User: The target is a DUF2203 domain-containing protein from Chloroflexota.

Target sequence: MSEKLRYFTFEQANAMVRMIRPMMAEILRLRQLILDRQPEVWPVVEKAAGNGGSREASLAAREFQRLDSLVREIQATGAVIKDINHGLVDFPAMKEEREVYLCWKYGEEEIRFWHEIDTGFASRQPWE

Starting binder sequence: MTPEEKKEEALRKGKRLAEEFKNGKLTSDELIVEFIAAVEDALKVVDITNEEIDEVTDHPEAKKFFKRVVRILKMFLQ

A model of the two together, with the target as the first chain:
């Protein structure tokens, strides 16, 4: 599979954040629902009475597939999900002819930070 | 159980699940959830590659679902 190599301007990345924000909200909700399931429920739970598990399997599969679909949709924009657990999304960009990431965390109103390609959230700096 | 033993057990379960799916005994939803259950503990401590999944089954749709499960779970379990 070829990588999507595109660079966002600051304005393009912020426009994309507005589109991605509701998708990320749903991803984080679905992640929490999946994590709140008991470990023994993640597998189809076999009831003592037999075949009770297929309905629960269908519900769990639906949540998993919805999450996968949202992740794929965000990735198709060219954004990079760096940490799904915390809603961290990086946007490839150019700063002074150098490749960097514009860094957005779910909950932030807009992109205000960047970091080097080989670093992460803890190293991010104001874009200005 | 060692990380490699966990992986081998998970892949054996995957092979059984793929056969049941091929024989019409599982829906795709059931296959997905059963495979999640089969690999979750292994993926916490060892990687499962697409090549290893290709060795589990030659059934095209089962391979697709298994690779999707592994890809997403690796994102969760980082």
């Amino acid at each position: 599979m070829s990588e999507k190599l595109r660079y966002f301007t600051f304005e393009q990345a912020n426009a994309m954040v507005r589109m991605i924000r509701p998708m990320m909200a749903e991803i984080l909700r679905l992640r929490q629902l999946i994590l709140d399931r008991q470990p023994e429920v993640w597998p189809v739970v076999e009831k003592a009475a037999g075949n009770g598990g297929s309905r629960e399997a269908s519900l769990a599969a639906r949540e998993f597939q919805r999450l996968d679909s949202l992740v794929r949709e965000i990735q198709a924009t060219g954004a990079v999900i760096k940490d799904i657990n915390h809603g961290l999304v990086d946007f490839p960009a150019m700063k002074e002819e150098r490749e960097v990431y514009l860094c957005w965390k779910y909950g932030e109103e807009e992109i205000r930070f960047w970091h080097e390609i080989d670093t992460g959230f803890a190293s991010r700096q104001p874009w200005e | 159980m060692t990380p490699e033993e966990k992986k081998e057990e998970a892949l054996r379960k995957g092979k059984r699940l793929a056969e049941e799916f091929k024989n019409g005994k599982l829906t795709s939803d059931e296959l997905i959830v059963e495979f999640i259950a089969a690999v979750e503990d292994a993926l916490k401590v060892v990687d499962i590659t697409n090549e290893e999944i290709d060795e589990v089954t030659d059934h095209p749709e089962a391979k697709k679902f298994f690779k999707r499960v592994v890809r997403i779970l690796k994102m969760f379990l980082q």

Advisor: All structures and binding changes here are computed predictions, not measurements.

User: Round 1 makes the binder substitutions R68K and M75D, both in helix 4. Is the pair affinity-enhancing, affinity-reducing or affinity-neutral?

Advisor: The starting binder has no reliable placement on the target, so the old contacts are unknown. The pair is predicted to be affinity-neutral. Placement stays uncertain, and the start remains the parent sequence.

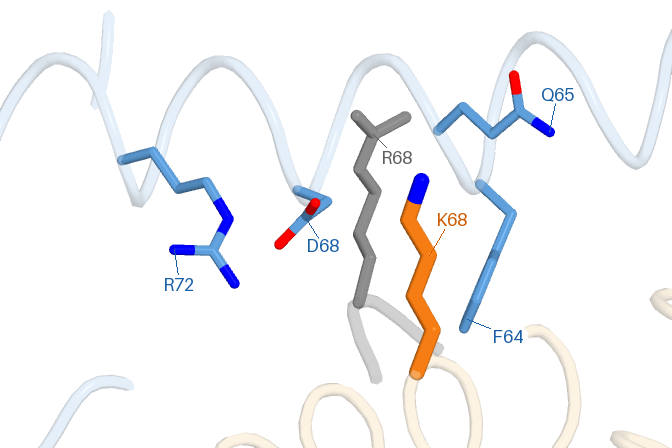
R68K near target F64, Q65, D68 and R72, with the old side chain gray, the new one orange and target residues blue. Only one of the repeated predictions is pictured each time, with dashes for its possible hydrogen bonds; the discussion ignores those that don't recur across predictions.

User: Round 2 combines I36R in helix 2 with F76Y in helix 4, again without known contacts. Does this variant retain less affinity than the parent sequence?

Advisor: Yes, it is predicted to retain less. Without a trustworthy structure, neither substitution can be singled out.

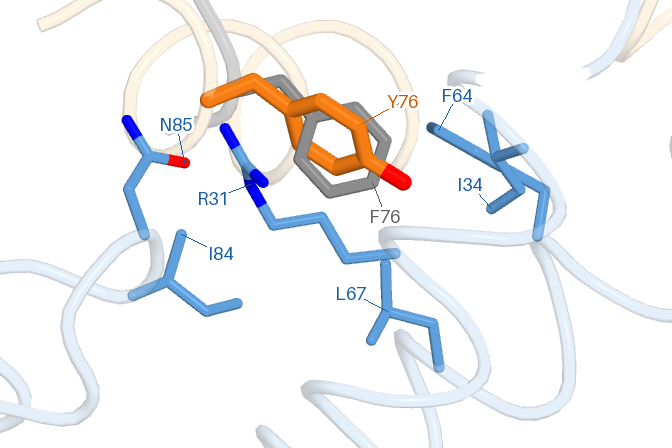
F76Y with target R31, I34, F64, L67, I84 and N85.

User: Round 3 is I72H, at a helix 4 position whose partners are also uncertain. Tell me whether it gains or loses affinity.

Advisor: It loses predicted affinity. The position may prefer an aliphatic side chain, but the complex is too uncertain to show why.

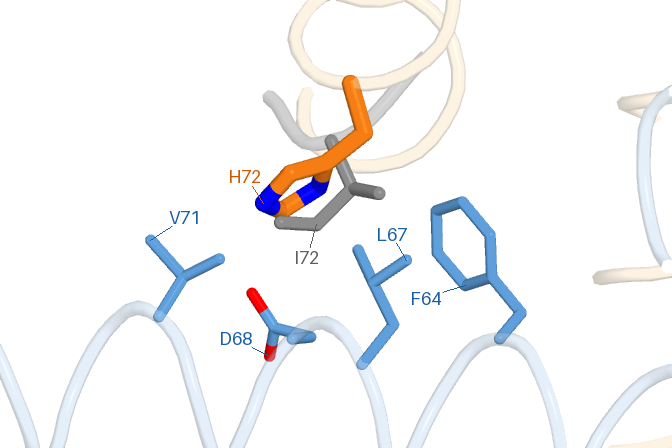
I72H with target F64, L67, D68 and V71.

User: What affinity change is expected in round 4, from Q78G at the binder's tail?

Advisor: Q78 has no dependable contacts, and there is no expected change to speak of. The binding arrangement remains unresolved, and the parent sequence stands.

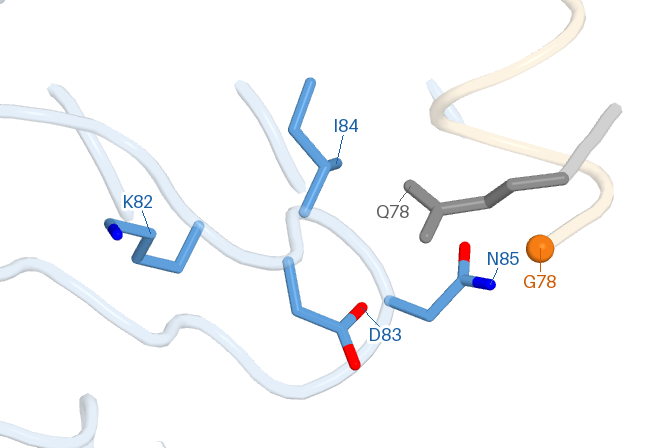
Q78G with target K82, D83, I84 and N85.

User: Round 5 tries F76I, with the phenylalanine's partners still unknown. Is binding lower or higher?

Advisor: Predicted binding is far higher, and the binder now docks confidently. I76 packs against target R31, L35, L67 and I84, while its backbone hydrogen-bonds to target R31 and N85. This largely hydrophobic pocket probably fits a compact branched side chain better than an aromatic ring. The variant becomes the parent sequence.

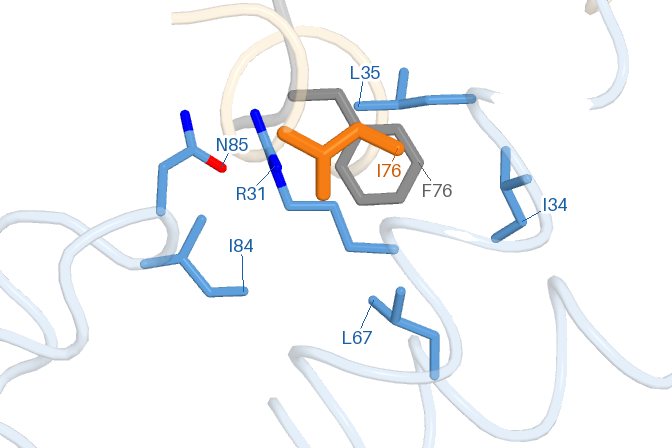
F76I with target R31, I34, L35, L67, I84 and N85.

User: Could I36K, in round 6, boost binding?

Advisor: Binder I36 rests against target W42 and F64. No, modelled binding stays level, so the substitution is not kept. K36 touches only F64, perhaps through its hydrocarbon stem. Binder E34 loses target V44 and V45, while binder I32 and L73 pick up target A61 and F64 respectively, which may compensate.

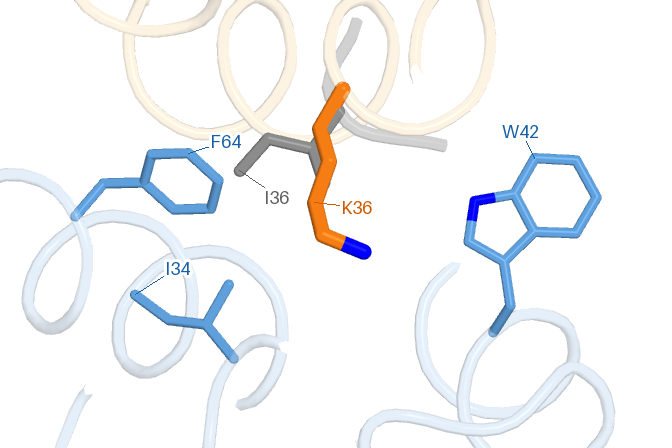
I36K with target I34, W42 and F64.

User: Round 7 pairs D29M with I36M, both in helix 2. How would you categorise them?

Advisor: Binder D29 hydrogen-bonds to target S58 and touches S58 and A61, while binder I36 meets target W42 and F64. The pair is predicted to be strongly affinity-reducing. M36 keeps both aromatic partners, but M29 lies against target A61 and R62 without the hydrogen bond. Binder I76 also loses its bond to target R31. Removing the polar anchor at 29 is a plausible cause, though this round alone cannot separate the substitutions.

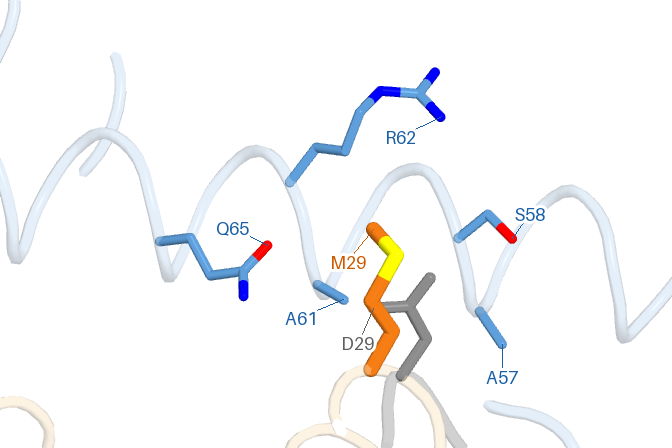
D29M with target A57, S58, A61, R62 and Q65.

User: Round 8 is I76E, replacing the isoleucine seated among target R31, L35, L67 and I84. Does it retain less affinity?

Advisor: Yes, far less in the prediction, and the binder can no longer be placed reliably. Burying a carboxylate among hydrophobic side chains is probably too costly, even with target R31 nearby. I76 stays.

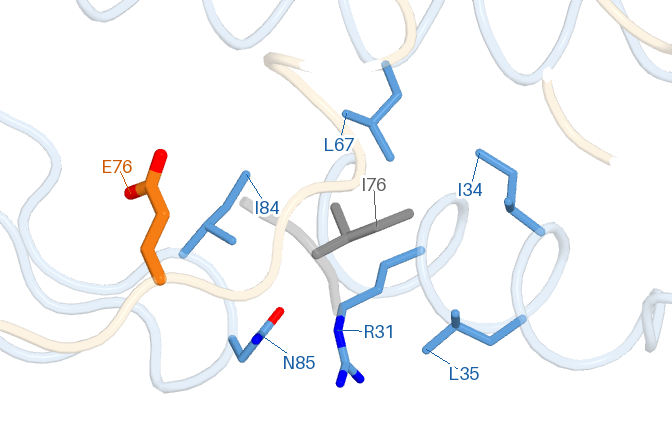
I76E laid onto the parent sequence's pose, with target R31, I34, L35, L67, I84 and N85.

User: Round 9 makes I36M alone, where isoleucine contacts target W42 and F64. Does it gain or lose affinity?

Advisor: It gains predicted affinity and is carried forward. M36 touches only F64, so added contacts do not explain the gain. A flexible, uncharged side chain may suit that ring better than branched isoleucine or charged lysine. This also points to D29M as the liability in round 7.

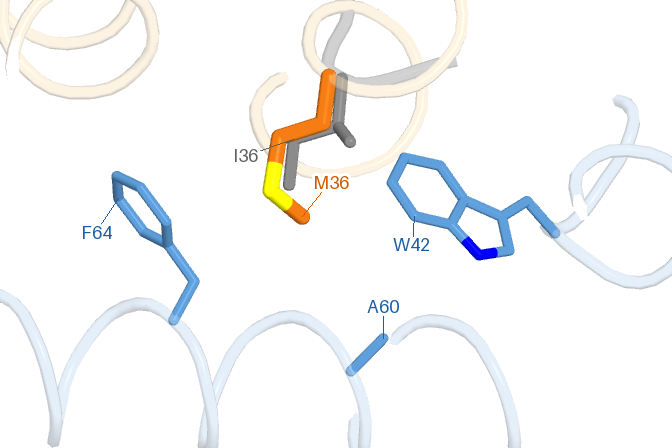
I36M with target W42, A60 and F64.

User: What change is expected from I32L in round 10?

Advisor: Binder I32, in helix 2, lies against target F64 and Q65. Essentially no affinity change is expected. L32 keeps F64 and trades Q65 for target A61, apparently an even exchange between similar side chains. The parent sequence keeps I32.

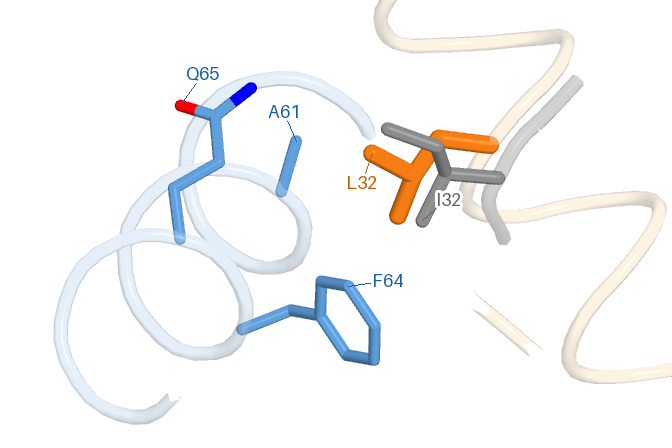
I32L with target A61, F64 and Q65.

User: Round 11 brings E34L and E40F to helix 2. Is binding lower or higher afterwards?

Advisor: Binder E34 only grazes target P43 and V44, and binder E40 just reaches target L35. Computed binding is higher, and both substitutions join the parent sequence. L34 packs against target V45 and E46, and F40 against target L35 and W42. Binder D29, E30 and V33 also gain contacts. Nonpolar side chains probably cover this surface better than glutamates, but neither substitution can be credited separately.

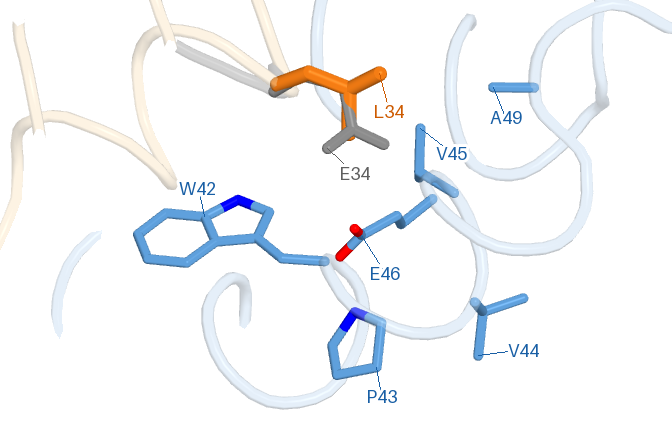
E34L with target W42, P43, V44, V45, E46 and A49.

User: Round 12 is A37L, where the helix 2 alanine sits against target W42. Could it boost binding?

Advisor: No, it is predicted to reduce binding. L37 still touches W42, but binder F40 loses that ring and meets target Q38, and contacts shift further along the helix. The larger side chain may crowd the tryptophan, so the small alanine, which stays, seems a better fit.

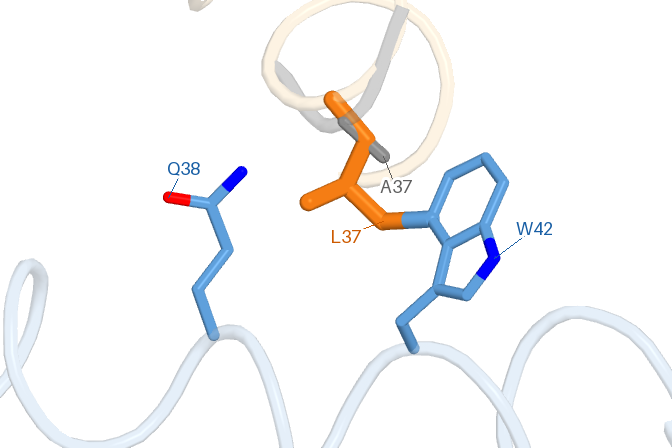
A37L with target Q38 and W42.

User: Categorise I72F for round 13.

Advisor: Binder I72 nestles among target F64, L67, D68 and V71. The substitution is strongly affinity-reducing in the prediction. F72 keeps F64 and L67 and reaches target I34, but gives up D68 and V71. Binder M75 loses target I81, and binder I76 loses target I34. The ring probably fits poorly and disturbs its neighbours, consistent with the earlier setback from histidine.

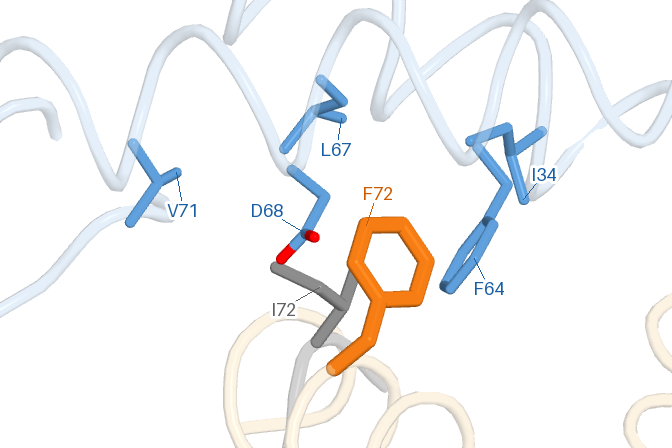
I72F with target I34, F64, L67, D68 and V71.

User: Round 14 is M36I, replacing the methionine that touches target F64. Does it retain less affinity than the parent sequence?

Advisor: Yes, its modelled affinity is lower, so M36 stays. I36 contacts target W42 and F64, but binder F40 loses W42, and binder I76 trades target I34 and L35 for L67. Branching close to the backbone may unsettle the surrounding packing.

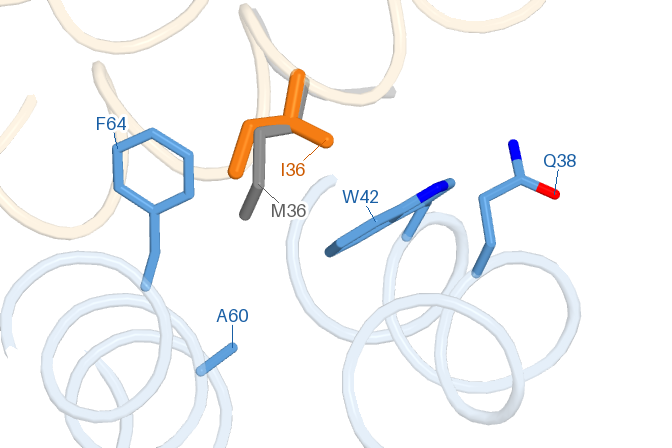
M36I with target Q38, W42, A60 and F64.

User: For round 15, tell me whether R68S gains or loses affinity.

Advisor: Binder R68 touches target F64 and sits near the similarly charged target R72. Predicted affinity is about unchanged, and the parent sequence stands. S68 keeps F64 and hydrogen-bonds to R72, but binder R71 loses its hydrogen bond to target Q75. That loss may cancel any benefit from relieving the repulsion.

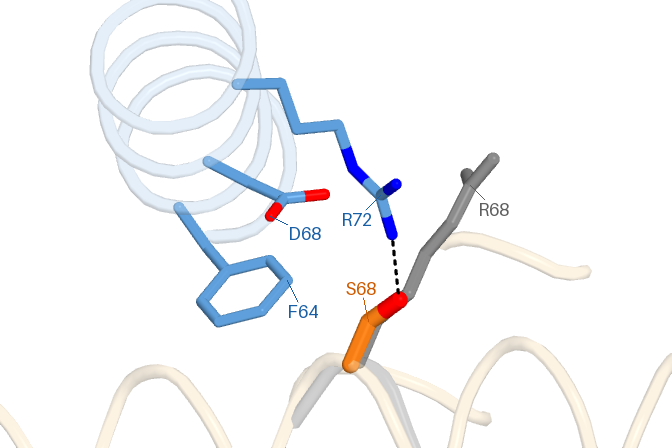
R68S with target F64, D68 and R72.

User: Could V33L together with M36I boost binding in round 16?

Advisor: In helix 2, binder V33 fits among target V45, A57, A60 and A61, and binder M36 meets target F64. No, the pair is predicted to reduce binding sharply. L33 trades A61 for target W42, which I36 also touches. Binder D29 leaves target A57 and S58 and hydrogen-bonds to target Q65 instead. Leucine may be too bulky for this alanine-lined patch, but M36I is unfavorable alone and V33L is not isolated.

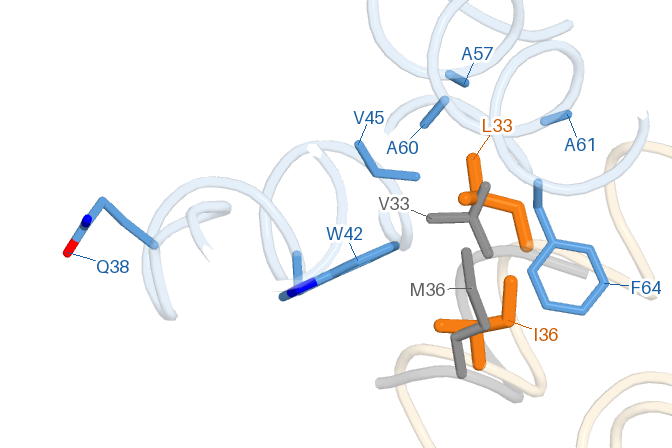
V33L and M36I with target Q38, W42, V45, A57, A60, A61 and F64.

User: Which design ranks best overall?

Advisor: The round 11 design, carrying E34L, I36M, E40F and F76I. It ranks far above the start, with a confidently predicted interface.

Final sequence: MTPEEKKEEALRKGKRLAEEFKNGKLTSDELIVLFMAAVFDALKVVDITNEEIDEVTDHPEAKKFFKRVVRILKMILQ

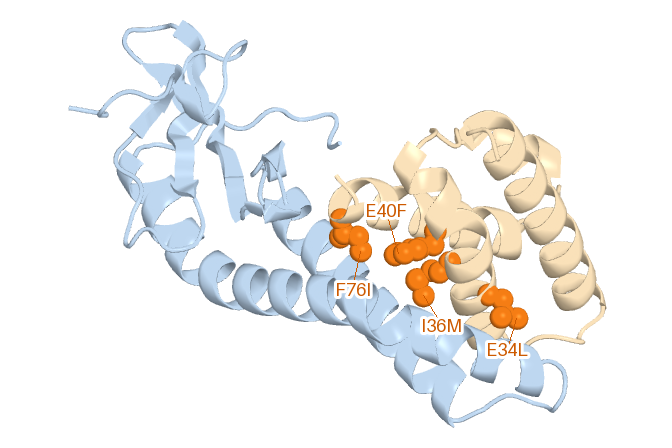
The final complex, with the target pale blue, the binder pale orange and side chains that differ from the start as orange spheres.

User: What does this target want from a binder?

Advisor: The predictions favor a closely fitted hydrophobic face on binder helices 2 and 4. The clearest preference is isoleucine at binder 76, against target R31, I34, L35 and I84, where phenylalanine and glutamate fare far worse. Binder 72 also favors isoleucine over a ring, beside target F64, L67 and V71.

On helix 2, they favor flexible M36 against target F64, and the nonpolar pair L34 and F40 over target V45, L35 and W42. Binder A37 and probably V33 are best kept small, and binder D29 appears valuable for its hydrogen bond to target S58.

Binder positions 32 and 68 tolerate the substitutions tried. The predictions argue against putting charge at 76, adding bulk at snug positions, or replacing the polar anchor at 29 with a hydrophobic side chain.